# Nanobody mutations at the interface with a Cesiribacteraceae Rieske domain-containing protein

The target is a Rieske domain-containing protein from Cesiribacteraceae.

Target sequence: MNKGLALLLALMAMLFTACDEEEPQGSIPYVPVYIEINLDDLRYQNLNSGGWVYLEGGIRGIVLIKESDSRYLAFERTCTYQPQEECARVEMHPTGIYLHDESCCGSQFDRRGQVLKGPASQPLRQYATARNGVYLIISN

Starting nanobody, numbered sequentially along the chain: QVQLVESGGGLVQAEGSLRLSCLVSGDVDDFAPMGWYRQAPGKQREFVARITGLGKIHYADSVRGRFTISKDNSKKTLYLQMGSLQPEDTAVYYCRLTDGKVYWGQGTQVTVSS

All structures here are predicted, and every binding outcome is computed from their interfaces rather than measured.

## Polar contacts of CDR2 and CDR3

Candidate 1 is Arg50Lys + Asp99Ile. In the binder, Arg50 hydrogen-bonds to the backbone of target Ser103, and Asp99 forms a salt bridge with target Lys117. Engineered into the starting baseline, these mutations greatly loosen predicted binding. No reliable pose emerges. Isoleucine cannot pair with a charge and lysine lacks arginine's broad hydrogen-bonding group, so either could be responsible.

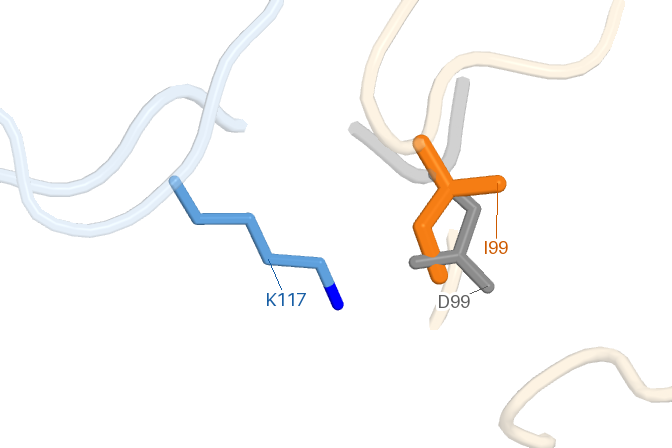
Asp99Ile is overlaid on the baseline pose beside target Lys117, with the old side chain gray, the new one orange and target residues blue. These views use one predicted model apiece and draw its polar contacts as dashes; the text goes by what most predictions agree on, which may be fewer bonds.

Candidate 2 is Lys56Arg + His58Tyr, both in CDR2. Lys56 only grazes target Glu102, and His58 has no consistent partner. If these mutations are made, binding is predicted to be better. Arg56 forms a salt bridge with target Glu91 and rests against Glu102, while Tyr58 lies against target Ser103. Arginine's reach probably suits this acidic patch, though the aromatic ring may also contribute. This candidate becomes the baseline.

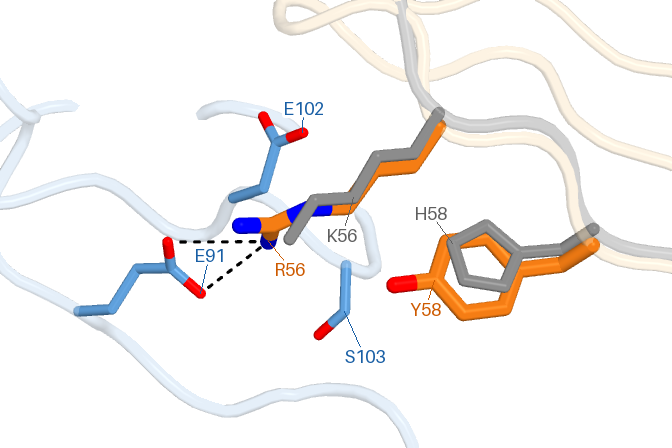
Lys56Arg + His58Tyr is shown with target Glu91, Glu102 and Ser103.

Candidate 3 is Thr52Val + Gly53Arg. Thr52 hydrogen-bonds to target Glu102 and lies against it and Ser103, while Gly53 just brushes Glu102. In terms of predicted binding, the pair is a step backward from the baseline. Val52 still touches target Glu102 but has no hydroxyl to offer it. Arg53 makes a backbone hydrogen bond to that glutamate, yet brings positive charge near target Lys117. The lost hydroxyl and the repulsion are both plausible costs.

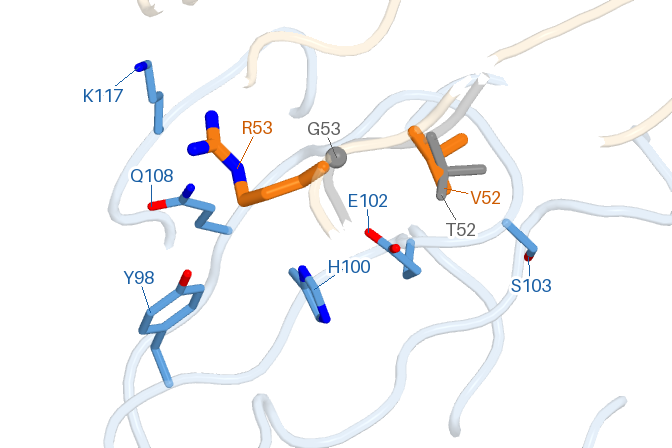
Thr52Val + Gly53Arg is shown with target residues including Glu102, Ser103 and Lys117.

## CDR2 and its neighbors along target Glu91 to Gly106

Candidate 4 is Arg50Thr + Leu54Phe. Arg50 bonds to the target Ser103 backbone and leans on Cys104. Leu54 nestles against target Pro94, His100 and Glu102, with a backbone hydrogen bond to the last. Introduced into the baseline, the mutations sharply weaken predicted binding, leaving no dependable pose. Threonine is probably too short to replace the arginine, and a rigid ring may not fit the leucine's space.

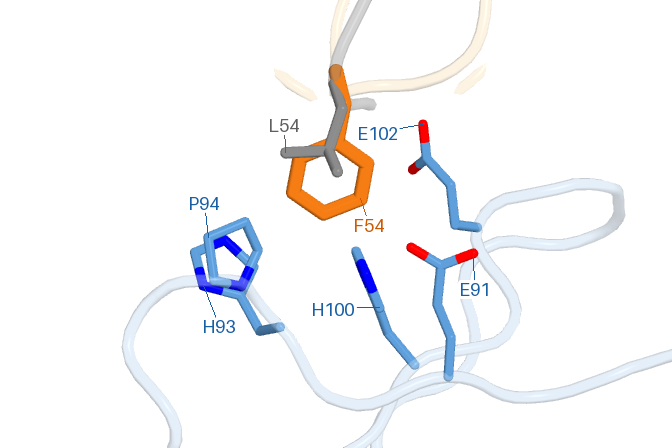
Leu54Phe is overlaid on the baseline pose near target Pro94, His100 and Glu102.

Candidate 5 is Thr52Tyr + Thr98Ser. Thr52 donates a hydrogen bond to target Glu102, and Thr98 in CDR3 bonds to the target Cys105 backbone. With both changes, binding is expected to be far poorer. The complex cannot be placed with confidence. Both replacements retain a hydroxyl, but tyrosine carries it much farther out and may crowd the site. Serine's missing methyl group could also matter.

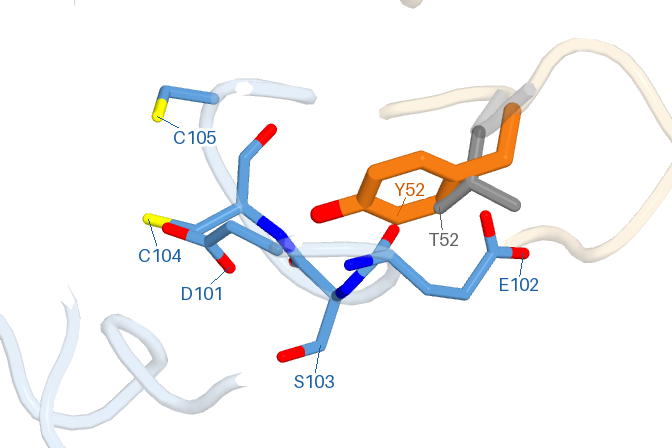
Thr52Tyr is overlaid on the baseline pose beside target Glu102, Ser103 and Cys104.

Candidate 6 is Pro33Met + Leu54Tyr. Pro33 in CDR1 lightly touches target Cys104, Cys105 and Gly106, and Leu54 sits against target Pro94, His100 and Glu102. For predicted binding, this is a large step backward, with no trustworthy pose. Both side chains grow, which may obstruct a close approach, and methionine also removes proline's restraint on the backbone.

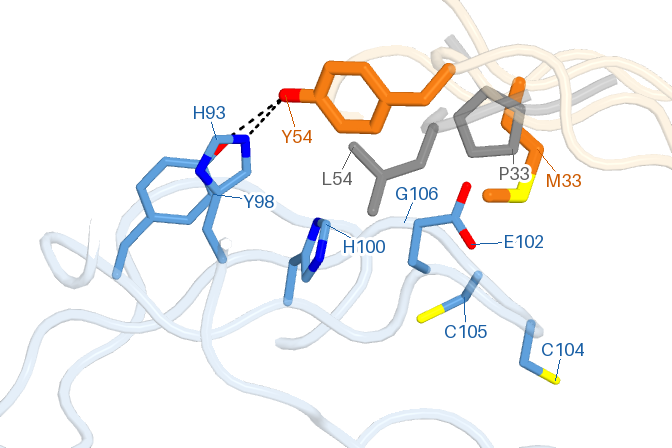
Pro33Met + Leu54Tyr is shown with target His100, Glu102, Cys104, Cys105 and Gly106.

Candidate 7 is Asp29Ser + Arg56Gln. Asp29 in CDR1 pairs with target Lys117, and Arg56 with target Glu91. Built into the baseline, the mutations greatly loosen modelled binding. The binder's position becomes uncertain. Neutral side chains cannot make either salt bridge, so lost charge pairing is a likely cause, although the two sites cannot be weighed separately.

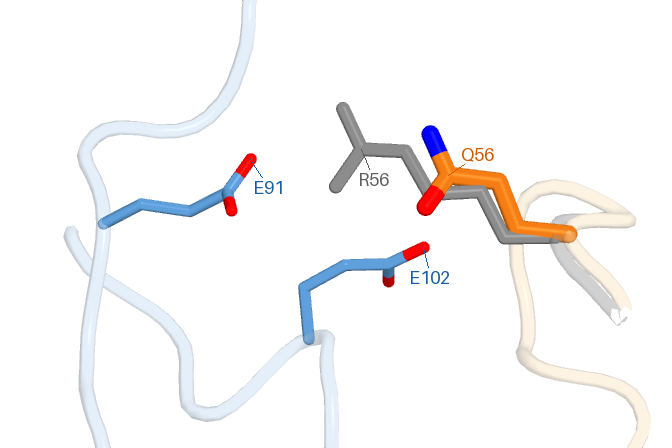
Arg56Gln is overlaid on the baseline pose near target Glu91 and Glu102.

Candidate 8 is Leu54His + Arg56Lys. Leu54 covers target Pro94, His100 and Glu102, next to the bridge from Arg56 to target Glu91. If both are replaced, binding is predicted to be much poorer, and no convincing pose is found. Lysine at 56 gave a pose in the starting design, which casts suspicion on histidine, a polar ring in place of a branched aliphatic group. The reversion may add to the loss.

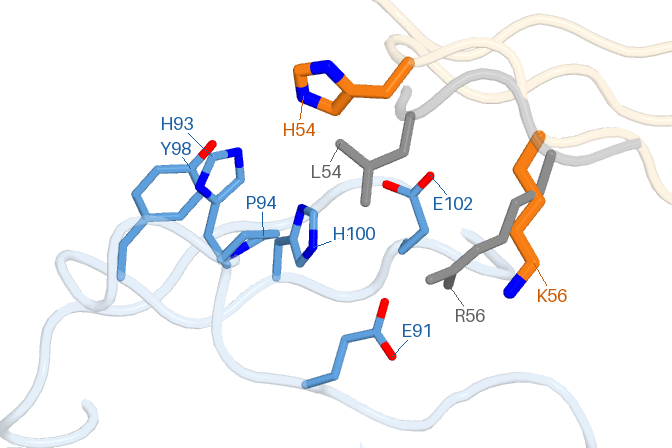
Leu54His + Arg56Lys is shown with target Glu91, Pro94, His100 and Glu102.

## CDR3 near target Tyr81 and Pro119, and the loops alongside

Candidate 9 is Lys101Gly + Val102Asp, both in CDR3. Lys101 skims target Pro119, while Val102 rests on target Tyr81 and Pro119. In terms of predicted binding, this is an improvement over the baseline. Asp102 stays against target Tyr81 and now hydrogen-bonds to it, and Gly101 remains marginal. Elsewhere, binder Arg96 gains a hydrogen bond to target Gln82, Pro33 settles on target Gly106, and Thr98 on target Cys105. The new polar contact, a more pliable loop, or both may let the binder seat more closely. This candidate becomes the baseline.

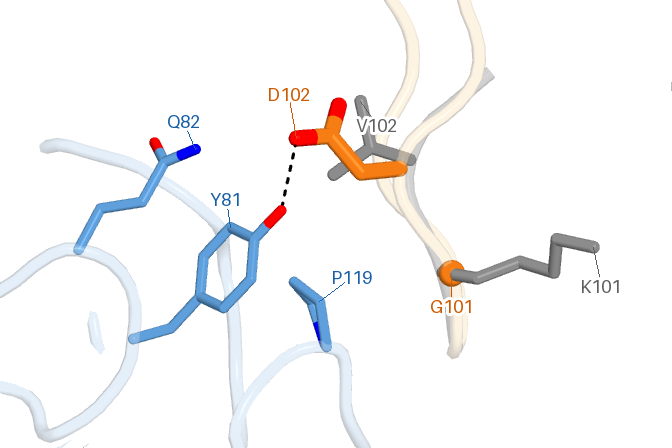
Lys101Gly + Val102Asp is shown with target Tyr81, Gln82 and Pro119.

Candidate 10 is Pro33Val + Ile57Leu. Pro33 lies against target Gly106, whereas Ile57 in CDR2 has no lasting target contact. Placed in the baseline, these mutations greatly weaken predicted binding. Val33 meets target Cys105 instead, and Leu57 still has no partner. The contacts explain little of so large a loss, which may reflect altered loop shape.

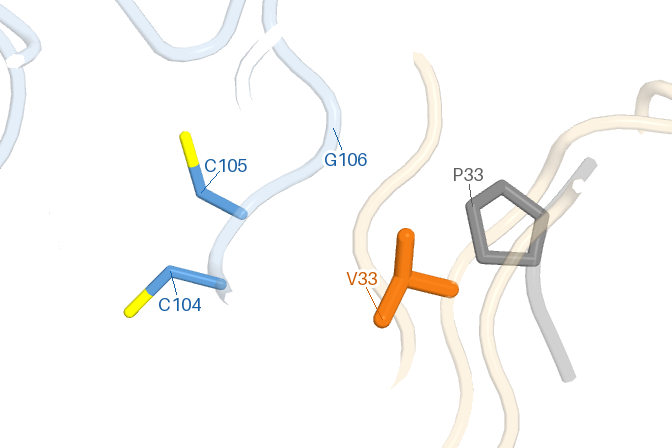
Pro33Val is shown with target Cys104, Cys105 and Gly106.

Candidate 11 is Thr52Arg + Gly53Leu. Thr52 bonds to target Glu102 and touches Ser103, while Gly53 makes only glancing contact with Glu102. With these mutations, binding is expected to be far poorer. Arg52 forms a salt bridge with target Glu102, and Leu53 lies against His100 and Glu102, bonding to the latter backbone to backbone. However, binder Asp29, Pro33 and Arg50 lose their links to target Lys117, Gly106 and Ser103, respectively. The added bulk seems to gain local contacts while displacing the wider interface.

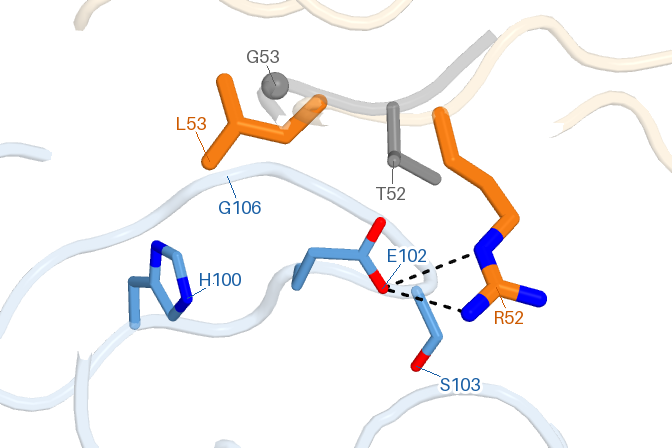
Thr52Arg + Gly53Leu is shown with target His100, Glu102, Ser103 and Gly106.

Candidate 12 is Gly53Gln + Gly101Thr. The two glycines lie just within reach of target Glu102 and Pro119, respectively. For predicted binding, the pair is a major step backward. Gln53 brushes target Tyr98, His100, Glu102, Gly106 and Gln108 without engaging firmly, and Thr101 still only skims target Pro119. Binder Pro33 leaves target Gly106, while binder Thr98 and Gly100 lose hydrogen bonds to the backbones of target Cys105 and Gly118. Either glycine may permit a close fit that a larger residue disturbs.

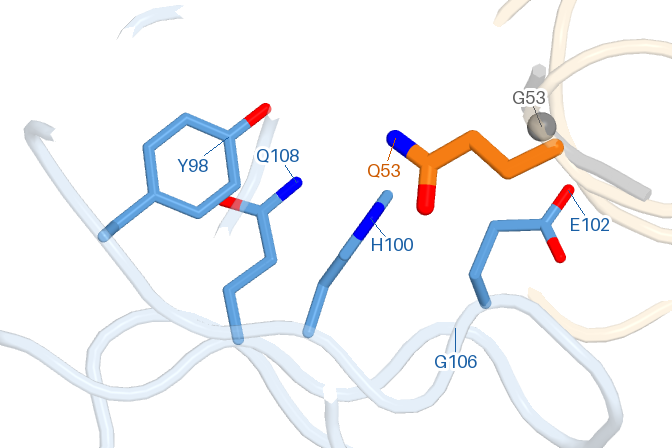
Gly53Gln is shown with target Tyr98, His100, Glu102, Gly106 and Gln108.

Candidate 13 is Leu54Gly + Asp102Glu. Leu54 sits on target Pro94, His100 and Glu102, and binder Asp102 bonds to target Tyr81. Engineered into the baseline, the mutations sharply loosen predicted binding. Gly54 keeps the backbone hydrogen bond to target Glu102 but none of the packing. The binder's new glutamate bonds to both target Tyr81 and Gln82, yet binder Pro33 and Gly100 disengage from target Gly106 and Gly118. Losing the leucine's surface is a likely cost, though the longer acid may also shift CDR3.

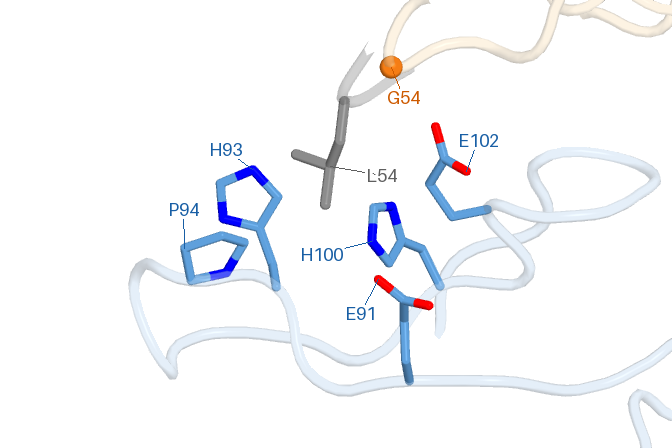
Leu54Gly is shown with target Pro94, His100 and Glu102.

## CDR2 and CDR3 around target Glu102, Cys105 and Pro119

Candidate 14 is Arg56Ser + Gly101Tyr. In this baseline Arg56 forms salt bridges with target Glu91 and Glu102, and Gly101 lies at the edge of target Pro119. If these mutations are made, binding is predicted to be much poorer. No reliable arrangement emerges. Serine has neither the charge nor the length to span the glutamates, and tyrosine may constrain or crowd CDR3.

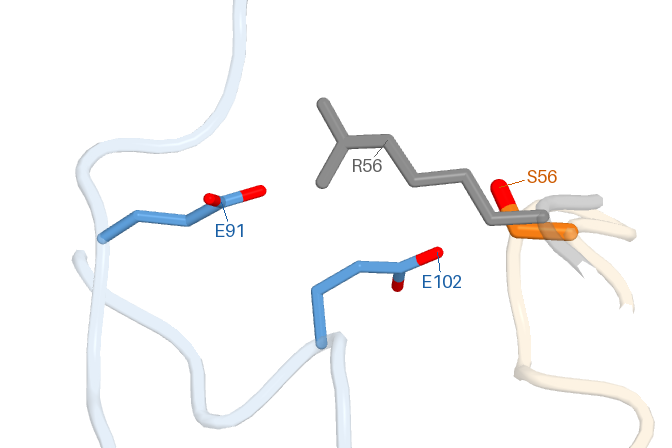
Arg56Ser is shown with target Glu91 and Glu102.

Candidate 15 is Gly53Arg + Thr98Ile. Gly53 grazes target Glu102, while Thr98 bonds to the target Cys105 backbone and rests against Cys105 and Pro119. In terms of modelled binding, this falls far behind the baseline. Ile98 keeps the packing but not the hydrogen bond, and Arg53 again approaches the like charge of target Lys117. Binder Pro33 and Gly100 also lose target Gly106 and Gly118. Repulsion and the missing hydroxyl could each unseat the loops.

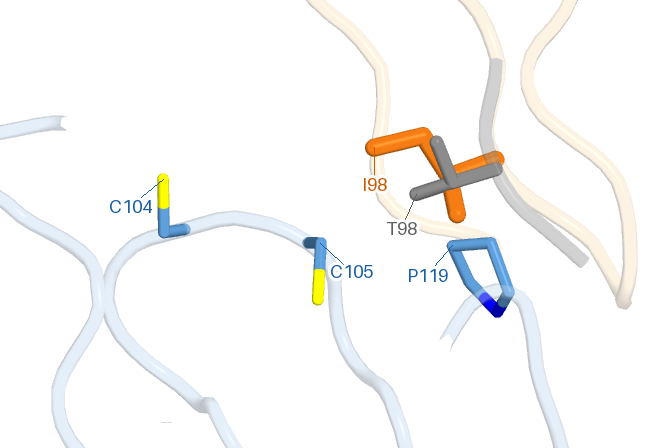
Thr98Ile is shown with target Cys104, Cys105 and Pro119.

Candidate 16 is Thr52Ser + Arg56Leu. Thr52 bonds to target Glu102 and touches Ser103, and Arg56 bridges target Glu91 and Glu102. Introduced into the baseline, the mutations loosen predicted binding. Ser52 preserves the hydrogen bond and binder Tyr58 gains one to target Glu102, but Leu56 scarcely reaches that residue. Binder Leu54 loses its backbone bond there, and binder Pro33 and Gly100 part from target Gly106 and Gly118. The neutral hydrogen bonds probably cannot make up for the lost charge pairing.

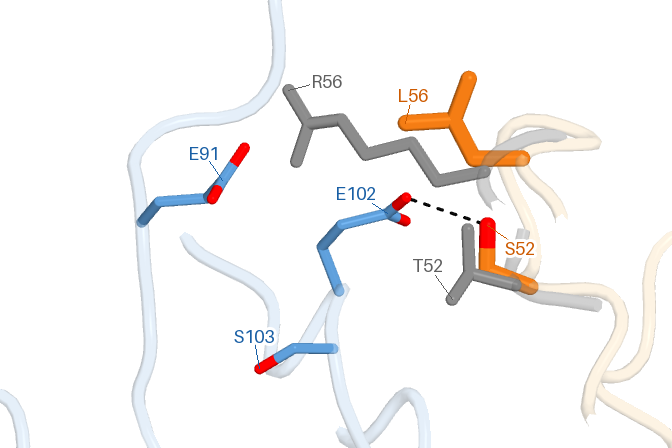
Thr52Ser + Arg56Leu is shown with target Glu91, Glu102 and Ser103.

Candidate 17 is Arg50Gln + Leu54Glu. Arg50 engages the target Ser103 backbone and Cys104, and Leu54 fits against target Pro94, His100 and Glu102. With both replaced, binding is expected to be far poorer, and the pose is unresolved. Glutamate at 54 would put negative charge beside target Glu102, while glutamine may fall short of the arginine's contacts.

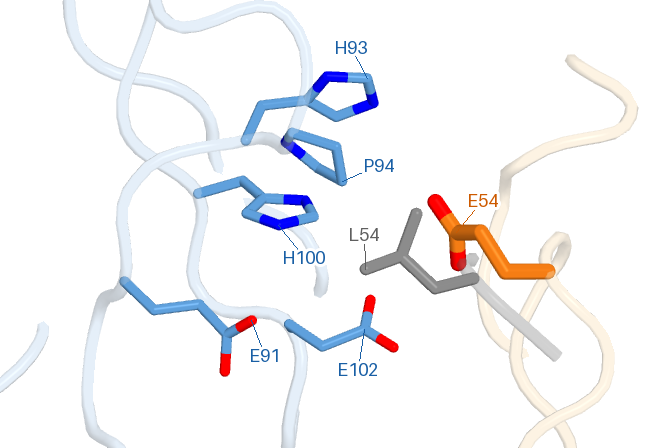
Leu54Glu is overlaid on the baseline pose near target Glu91, Pro94, His100 and Glu102.

Candidate 18 is Gly53Ala + Gly101Pro. These glycines touch target Glu102 and Pro119 only faintly. For predicted binding, the pair is a large step backward, yielding no credible pose. Neither replacement is bulky, so restricted backbone geometry is a plausible cause, especially with proline beside binder Gly100, which bonds to target Gly118.

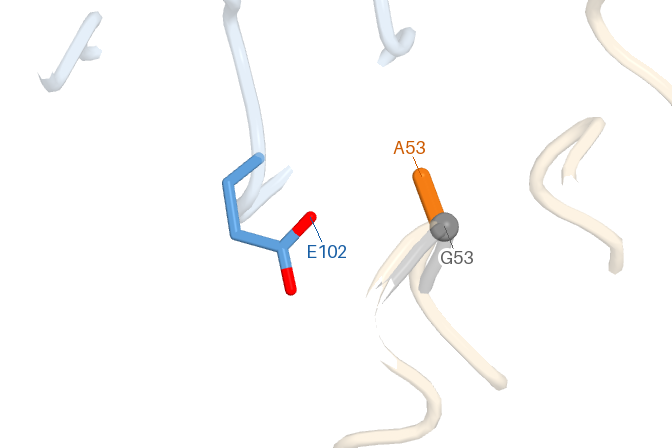
Gly53Ala is overlaid on the baseline pose beside target Glu102.

## The interface as a whole

The best design overall is candidate 9, which carries Lys56Arg + His58Tyr + Lys101Gly + Val102Asp. It is predicted to bind far better than the starting nanobody, with moderate confidence in the modelled interface.

Final sequence: QVQLVESGGGLVQAEGSLRLSCLVSGDVDDFAPMGWYRQAPGKQREFVARITGLGRIYYADSVRGRFTISKDNSKKTLYLQMGSLQPEDTAVYYCRLTDGGDYWGQGTQVTVSS

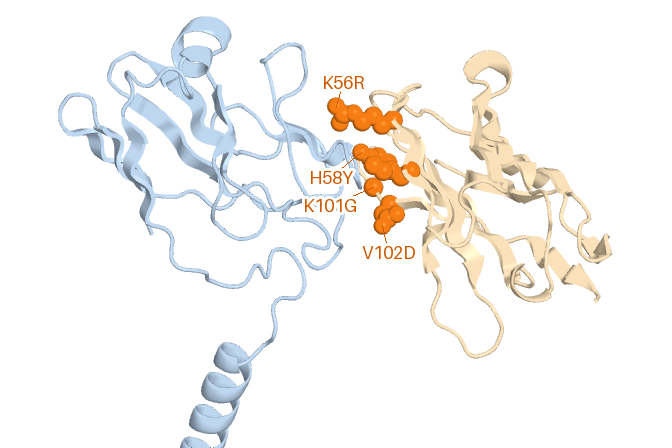
The whole final complex is shown with the target pale blue, the binder pale orange and the side chains that differ from the start as orange spheres.

Because every candidate changes a pair of residues, preferences at single positions are inferences. In CDR2, the predictions favor arginine at 56 between target Glu91 and Glu102, introduced together with tyrosine at 58. They also favor a small hydroxyl side chain at 52 for target Glu102, leucine at 54 against target Pro94 and His100, and arginine at 50 for the target Ser103 backbone.

In CDR1 and CDR3, the favored design has aspartates at 29 and 99 facing target Lys117, proline at 33 against target Gly106, and threonine at 98 bonded to the target Cys105 backbone. Binder Arg96 and Asp102 supply hydrogen bonds to target Gln82 and Tyr81, respectively. Glycines at binder positions 53 and 101 appear to let the loops lie close, with binder Gly100 meeting the target Gly118 backbone.

The predictions disfavor bulk at binder position 52, any tested replacement of Gly53 (including positive charge near target Lys117), and a ring, an acid or glycine at 54. They also argue against neutralizing the salt bridges, or gaining a local contact at the expense of those that seat the other loops.